A phenylalanine set between a glutamate and an aspartate, on an acidic loop beside a tyrosine-rich strand, is the most distinctive residue of this site. The target is a GCN5 family acetyltransferase from Pseudomonadota, and the binder is a 124-residue nanobody.

The target sequence is: MYPNSINKNMVGEYSASTKSGGGYFYDQVLEYRVWCRPWQGAPDEFDGEIYYYAFHTYEEALEFSNNTEGSEKPLVLVKQLEWIDEPETGKFIHKTGERVTEWVVEWLVGSKRQENTIADFIAQNGI

The starting nanobody is: QVQLVESGGGLVQAGGSLRLSCAASGFTFSDYLMGWYRQAPGKQRELVAAISRRGRAYYGDSVKGRFTISRGNAKNTVYLQMNSLSVEDTAVYYCARLLPSLYEGKVIFTAEYWGQGTQVTVSS

Predicted structure:
């Protein structure tokens, strides 16, 4: 259903810190994350600290989440190379560069950037 | 703004000791896991030590038994006592605010923020 991470060897190696914002489109799936809270019943691995497990596939993350008390539903870490921010309703800002953001996995549906995605969005919204 | 400022680095002879300090500001220090990374020339950054908000310490294999991490929550400061130093300990040492993560049973502490670093040079 959802894409596997682009580079299995990098899973678990990405920064925990991410940029804010959705940005409408993504370029790469980097890893899936399941956050764990010991006070909600997750194993206390780090002396009361919140932590997360990283996974290559959504299926691994979902299975872990379903079988682990105190865990959240999976999130996805994505890389964005070209995207559209909407800081105010109807105010679109076209961006290029490199940004890593943490999304709910459902945002992946229909959000993969293709060759014409940005151009079509710009034309459609009068940017 | 999160700020992490390292101090205490310098030149020391092999077998000697140094104590690093990291002053933290811009966040509630006592709520976070803190730690130290180091990077030697031409090598990847490696975890040296981490300390939980309640004081539990975690160490990289190469420094276990020689280094001690501690924290002073009232002073918003994390410390690294480095004993029995060798030339292999020569590196820039970075203070970091950390989050723990797990992948395939391997514990990884991932930095959210780093300081500018302090140079430690161990001469033979």

Nothing here is measured in the laboratory: every structure and outcome is a computed prediction. Residues are numbered sequentially along each chain, not by an antibody scheme. Each variant is made from and compared with the template, the best design so far, which is initially the starting nanobody.

S52H probably impairs binding severely. The binder's Ser52, in CDR2, hydrogen bonds to target Asp47 on the acidic loop. With histidine there, the complex cannot be modelled reliably, and one possible reason is that the ring is too bulky for a space suited to a hydroxyl.

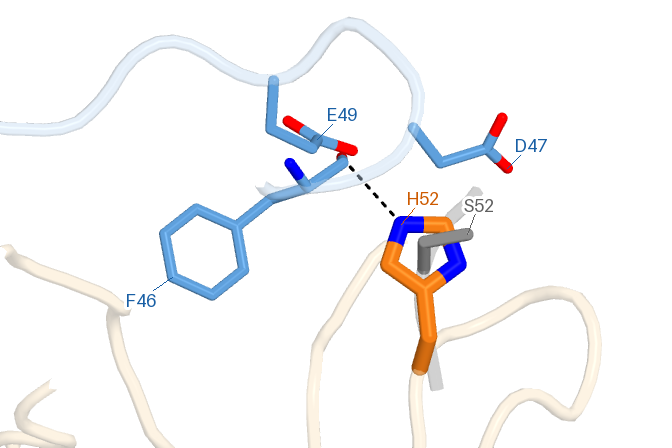
S52H is shown near target Phe46, Asp47 and Glu49, with the old side chain in gray, the new in orange and target residues in blue. Only one of the repeated predictions is pictured each time, with dashes for its possible hydrogen bonds; the description keeps to bonds found in a majority of the models.

Per the model, S52V probably lowers affinity for the target. Again no trustworthy arrangement emerges. Valine is much smaller than histidine but cannot replace the hydrogen bond to target Asp47, which suggests that polarity matters here as well as size. Ser52 stays.

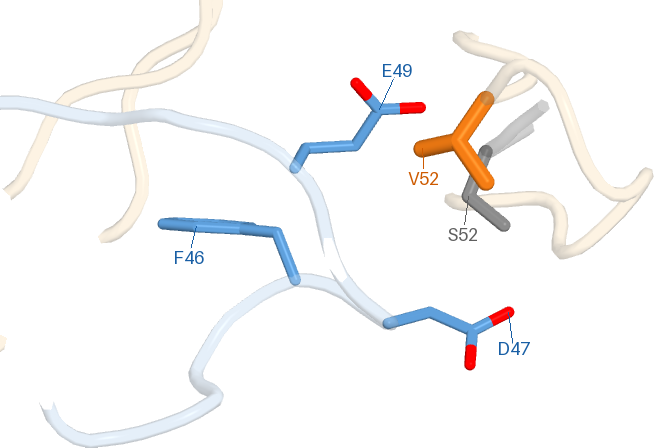
S52V is shown near target Phe46, Asp47 and Glu49.

With T110E, the nanobody is predicted to bind more loosely. Its Thr110, in CDR3, only grazes target Tyr14, Ala16 and Tyr52. The variant's placement is too uncertain for new contacts to be read, though a longer, charged side chain may fit this edge poorly. The template is unchanged.

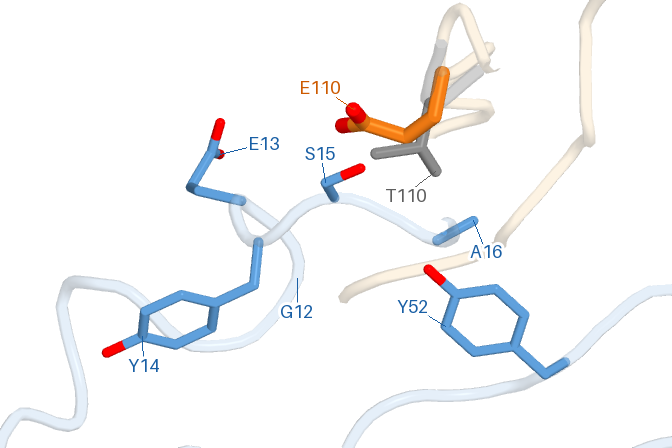
T110E is shown beside target Gly12 to Ala16 and Tyr52.

Owing to V107K, the modelled complex strengthens greatly. Val107 of CDR3 rests against target Phe46, and lysine keeps that contact while adding a hydrogen bond to the backbone of target Glu45. Elsewhere, binder Arg53 gains a salt bridge with target Glu49, and binder Leu102 comes against Glu45. Lysine plausibly suits this loop by offering a hydrocarbon stem to the ring and a positive tip to its acidic surroundings. This variant becomes the template.

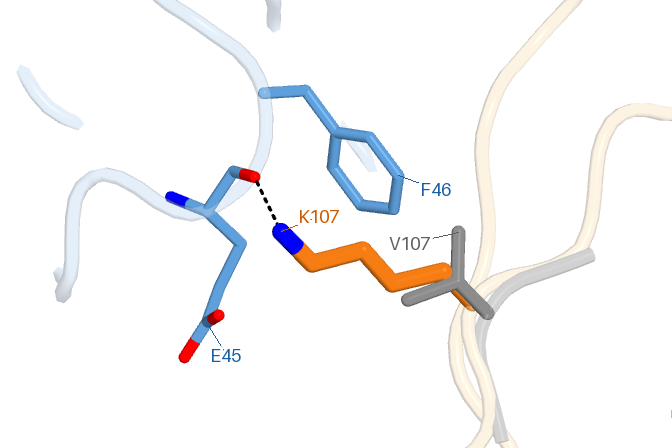
V107K is shown with target Glu45 and Phe46.

Of the template and the I108V variant, the better predicted binder is the template. Ile108 of CDR3 lies on target Gly12, which valine, one carbon shorter, scarcely reaches. Binder Ser52 also loses its packing against target Asp47. Glycine has no side chain to meet a partner halfway, so the extra reach of isoleucine may be needed.

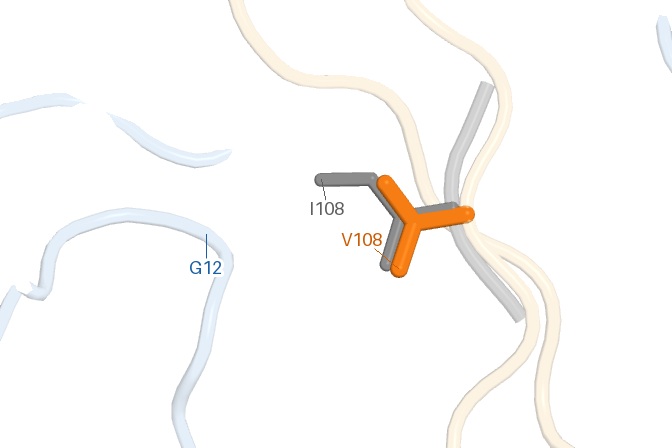
I108V is shown with target Gly12.

R53I probably impairs binding. Arg53 of CDR2 forms a salt bridge with target Glu49 and a hydrogen bond to the backbone of target Gly48. Isoleucine loses both, keeping only the packing and main-chain hydrogen bond to Glu49, and binder Arg54 loses its salt bridge with target Asp47. Replacing a positive charge with a hydrophobe beside an acidic loop is a likely cause, and the change is dropped.

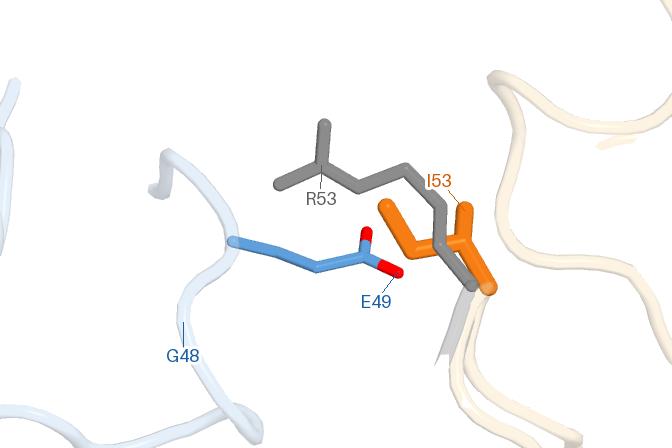
R53I is shown with target Gly48 and Glu49.

Per the model, L33T probably does not alter affinity. Leu33 of CDR1 leans on target Glu49, whereas threonine hydrogen bonds to it through both side chain and backbone. Some packing is gained elsewhere, but binder Arg53 loses hydrogen bonds to target Gly48 and Glu49. The gains and losses appear to cancel, and the template keeps leucine.

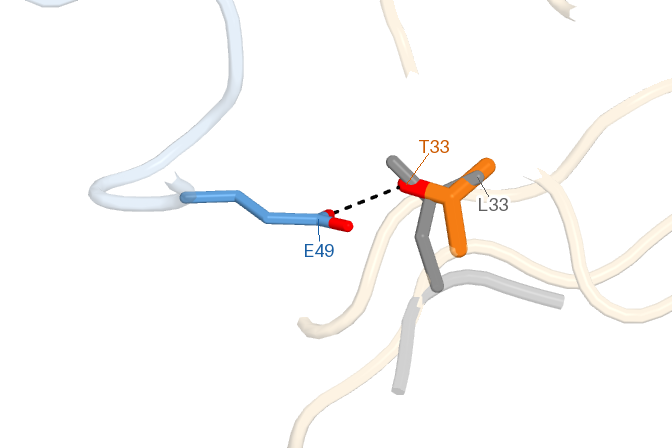
L33T is shown with target Glu49.

With L33N and P100Y together, the nanobody is expected to bind more loosely. Its Asn33 touches target Glu49 as leucine does. In CDR3, Tyr100 keeps proline's contact with target Phe46 and its backbone bond to target Tyr52, but trades target Tyr51 for Glu49. CDR2 also loses hydrogen bonds to target Asp47 and Gly48. This variant cannot apportion the cost between the changes, and neither is kept.

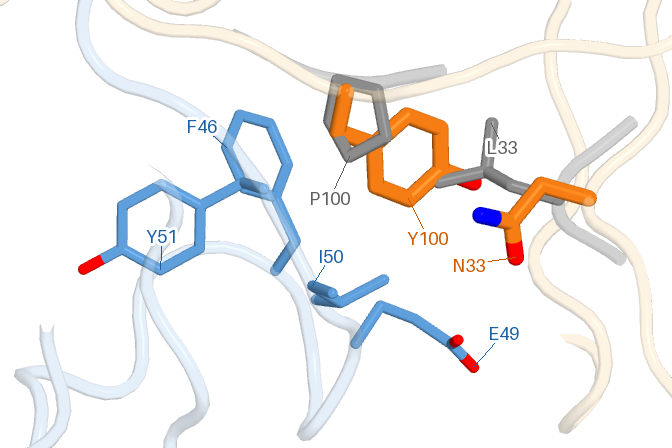
L33N and P100Y are shown with target Phe46, Glu49, Ile50 and Tyr51.

Owing to F109I, the predicted complex weakens sharply. Phe109 of CDR3 sits against target Phe46, while isoleucine finds no lasting contact with the target. A new salt bridge from binder Lys107 to target Glu45 does not compensate, which suggests that the contact between the two aromatic rings is important. Phe109 remains.

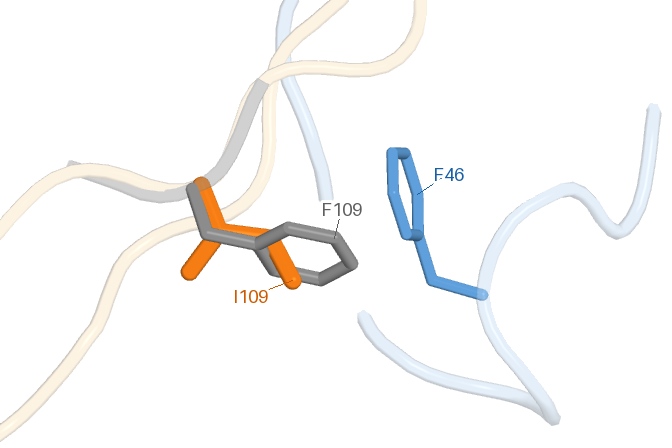
F109I is shown with target Phe46.

Between the template and the variant carrying E104G and K107V, the template is by far the better predicted binder. Its Glu104 only brushes target Lys8 and Tyr53, whereas its Lys107 engages target Glu45 and Phe46. The variant has no dependable structure. Reversing the favorable V107K could account for the loss, although glycine may also loosen CDR3.

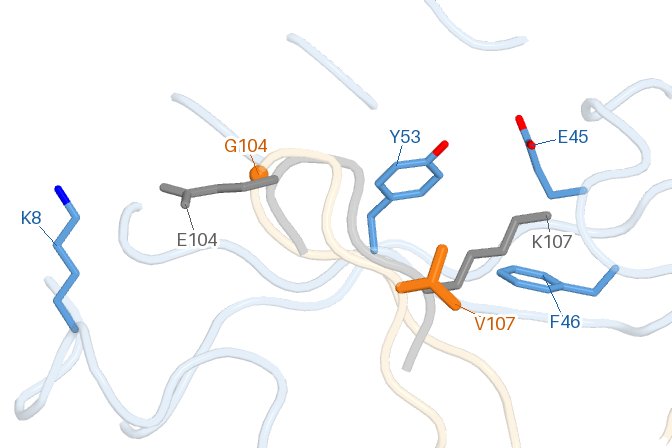
E104G and K107V are shown with target Lys8, Glu45, Phe46 and Tyr53.

P100Y alone probably impairs binding severely. The binder's Pro100 nestles against target Phe46 and Tyr51 and shares a backbone hydrogen bond with target Tyr52. With tyrosine, the nanobody cannot be placed with any certainty. The compact, rigid proline may both fit between the rings and shape CDR3, and it is retained. The contacts do not explain why the loss is milder alongside L33N.

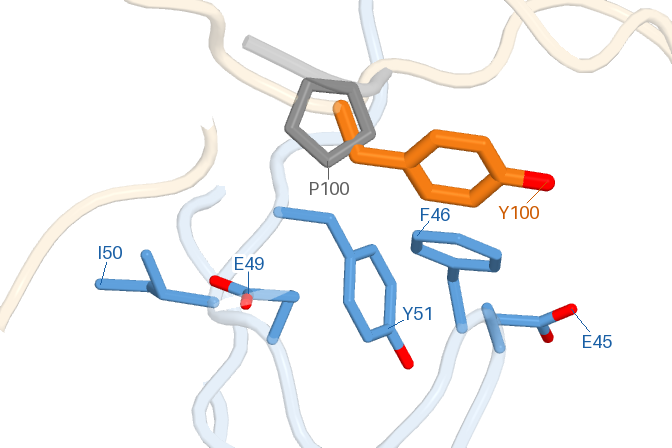
P100Y is shown with target Glu45, Phe46, Glu49, Ile50 and Tyr51.

Per the model, S52T with R53K probably boosts affinity. The binder's Thr52 preserves serine's hydrogen bond to target Asp47 and its packing against Asp47 and Glu49. Binder Lys53 keeps the packing and main-chain bond to target Glu49, but lacks arginine's salt bridge and its bond to target Gly48. Those two bonds therefore seem dispensable, though lysine, unlike isoleucine, conserves the charge. No new contact explains the gain, and neither change can be credited alone. Both enter the template.

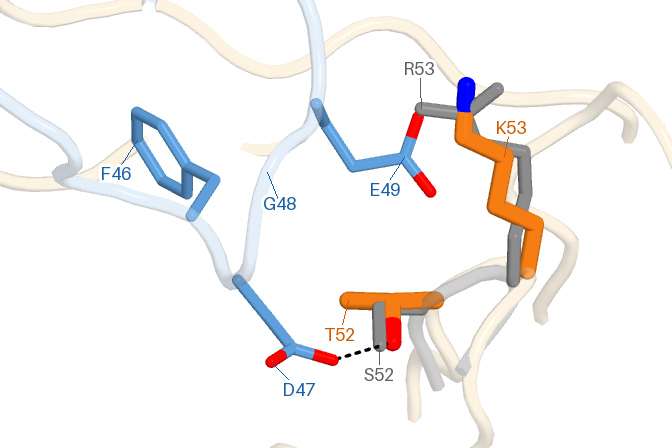
S52T and R53K are shown with target Phe46, Asp47, Gly48 and Glu49.

With T110R, the nanobody is predicted to hold the target more loosely. In this template, Thr110 lies against target Ser15 and Ala16. Arginine keeps the Ala16 contact and leaves Ser15, forming a salt bridge with target Glu13 and a hydrogen bond to the backbone of target Gly12. The added bonds do not explain a loss, but ordering and desolvating a long, charged side chain may cost more than they return. Threonine stays.

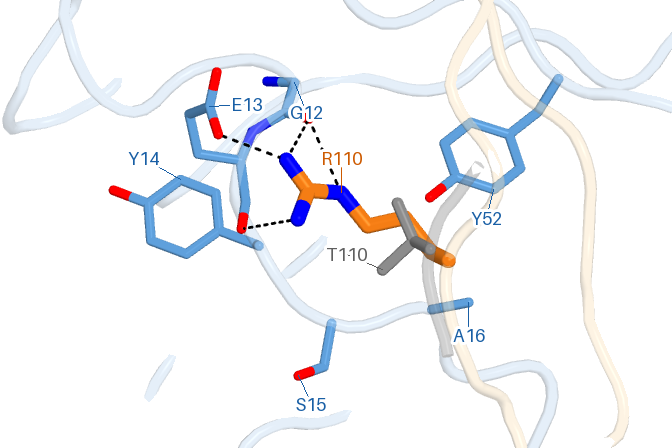
T110R is shown beside target Gly12 to Ala16 and Tyr52.

After T110S, the modelled complex stays about as strong as before. Serine gives up threonine's packing against target Ser15 and Ala16 and merely skims target Tyr14, Ala16 and Tyr52. Taken with the glutamate and arginine variants, this implies that being small and neutral matters more here than close contact. The template keeps Thr110.

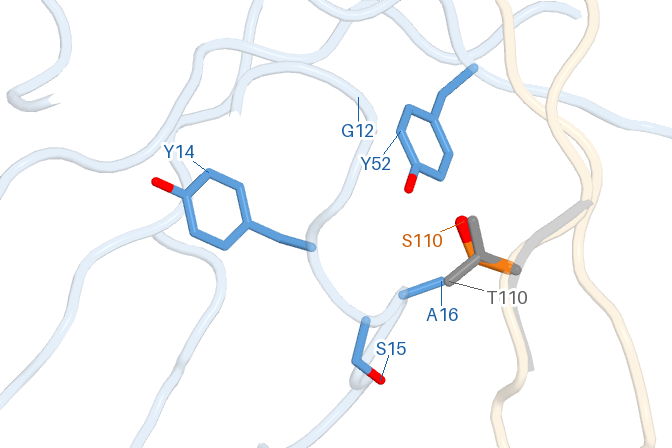
T110S is shown beside target Gly12, Tyr14, Ser15, Ala16 and Tyr52.

Of the template and the R56N variant, the template is expected to bind better. Arg56 of CDR2 lies against target Asp47, and asparagine keeps that contact while adding a hydrogen bond. The contacts alone thus give no reason for the decline, which may reflect the loss of a positive charge near the acidic loop.

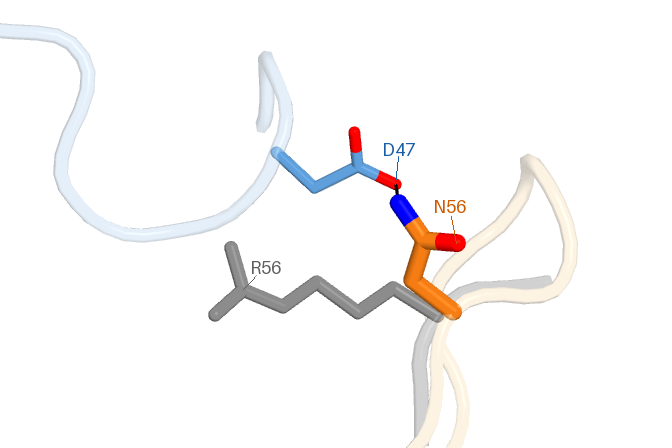
R56N is shown with target Asp47.

S101G with K107V probably impairs binding greatly. Ser101 of CDR3 rests on target Tyr52, which glycine hardly meets. Binder Val107 still touches target Phe46 but cannot bond to the Glu45 backbone, and binder Arg54 loses its salt bridge with target Asp47. A new hydrogen bond from binder Thr110 to the backbone of target Ala16 does not offset these losses. The result is again consistent with a preference for Lys107, but the share due to S101G is unknown. Neither change is kept.

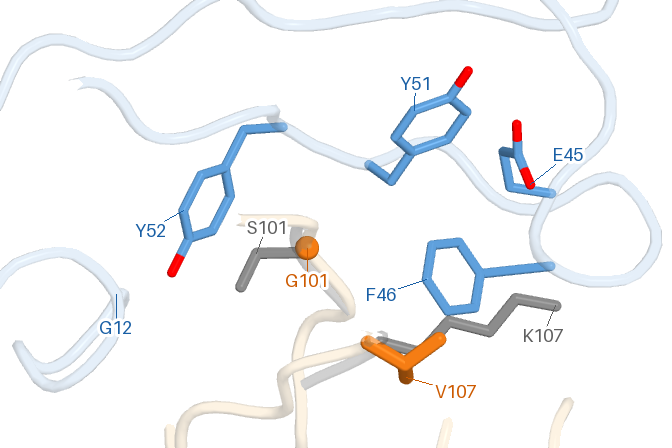
S101G and K107V are shown with target Gly12, Glu45, Phe46, Tyr51 and Tyr52.

Per the model, L99Q probably boosts affinity. Leu99 of CDR3 contacts target Ala16 and Trp35. Glutamine retains both, reaches target Tyr52 and hydrogen bonds to the backbone of target Ile50, although binder Arg54 loses its salt bridge with target Asp47. The amide seems to satisfy a backbone group that leucine cannot, at no cost in packing. The change is carried forward.

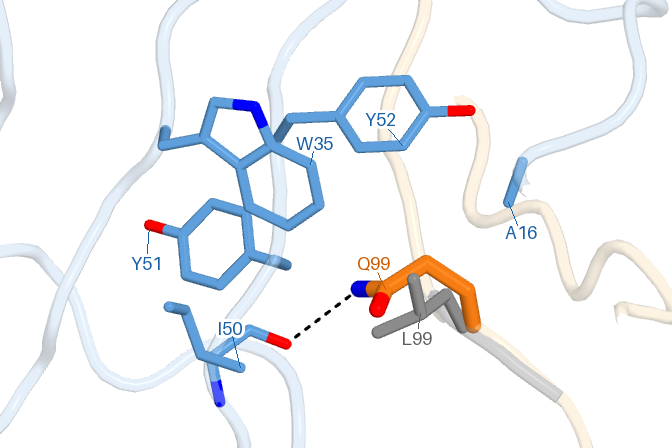
L99Q is shown with target Ala16, Trp35, Ile50, Tyr51 and Tyr52.

The highest-ranked design of the series thus carries S52T, R53K, L99Q and V107K. Its interface is modelled with confidence, and it is predicted to bind far better than the starting nanobody.

Its sequence is: QVQLVESGGGLVQAGGSLRLSCAASGFTFSDYLMGWYRQAPGKQRELVAAITKRGRAYYGDSVKGRFTISRGNAKNTVYLQMNSLSVEDTAVYYCARLQPSLYEGKKIFTAEYWGQGTQVTVSS

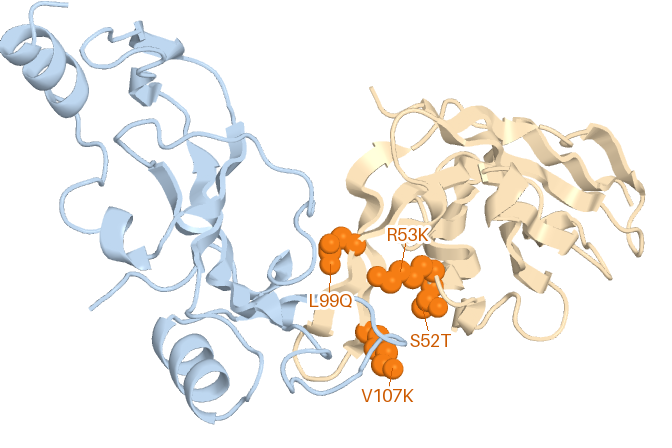
The final complex is shown with the target in pale blue, the binder in pale orange and the side chains that differ from the start as orange spheres.

The predictions favor a binder whose CDR3 surrounds target Phe46, with a compact proline at 100, leucine at 102, an aromatic ring at 109 and a lysine at 107 that also reaches the Glu45 backbone. Binder Leu102, never varied, additionally pairs its backbone with the target strand at Tyr52 and Ala54. Nearby, the preferred binder residues are glutamine at 99, which both packs and hydrogen bonds, isoleucine at 108 over target Gly12, and a small, neutral residue at 110. Facing target Asp47 and Glu49, the predictions favor a CDR2 with a small hydroxyl side chain at 52 and positive residues at 53 and 56, while position 33 of CDR1 accepts leucine or threonine. They disfavor a bulky or purely nonpolar side chain at 52, a large ring at 100, smaller side chains at 108 and 109, long charged ones at 110, and the removal of positive charge beside the acidic loop.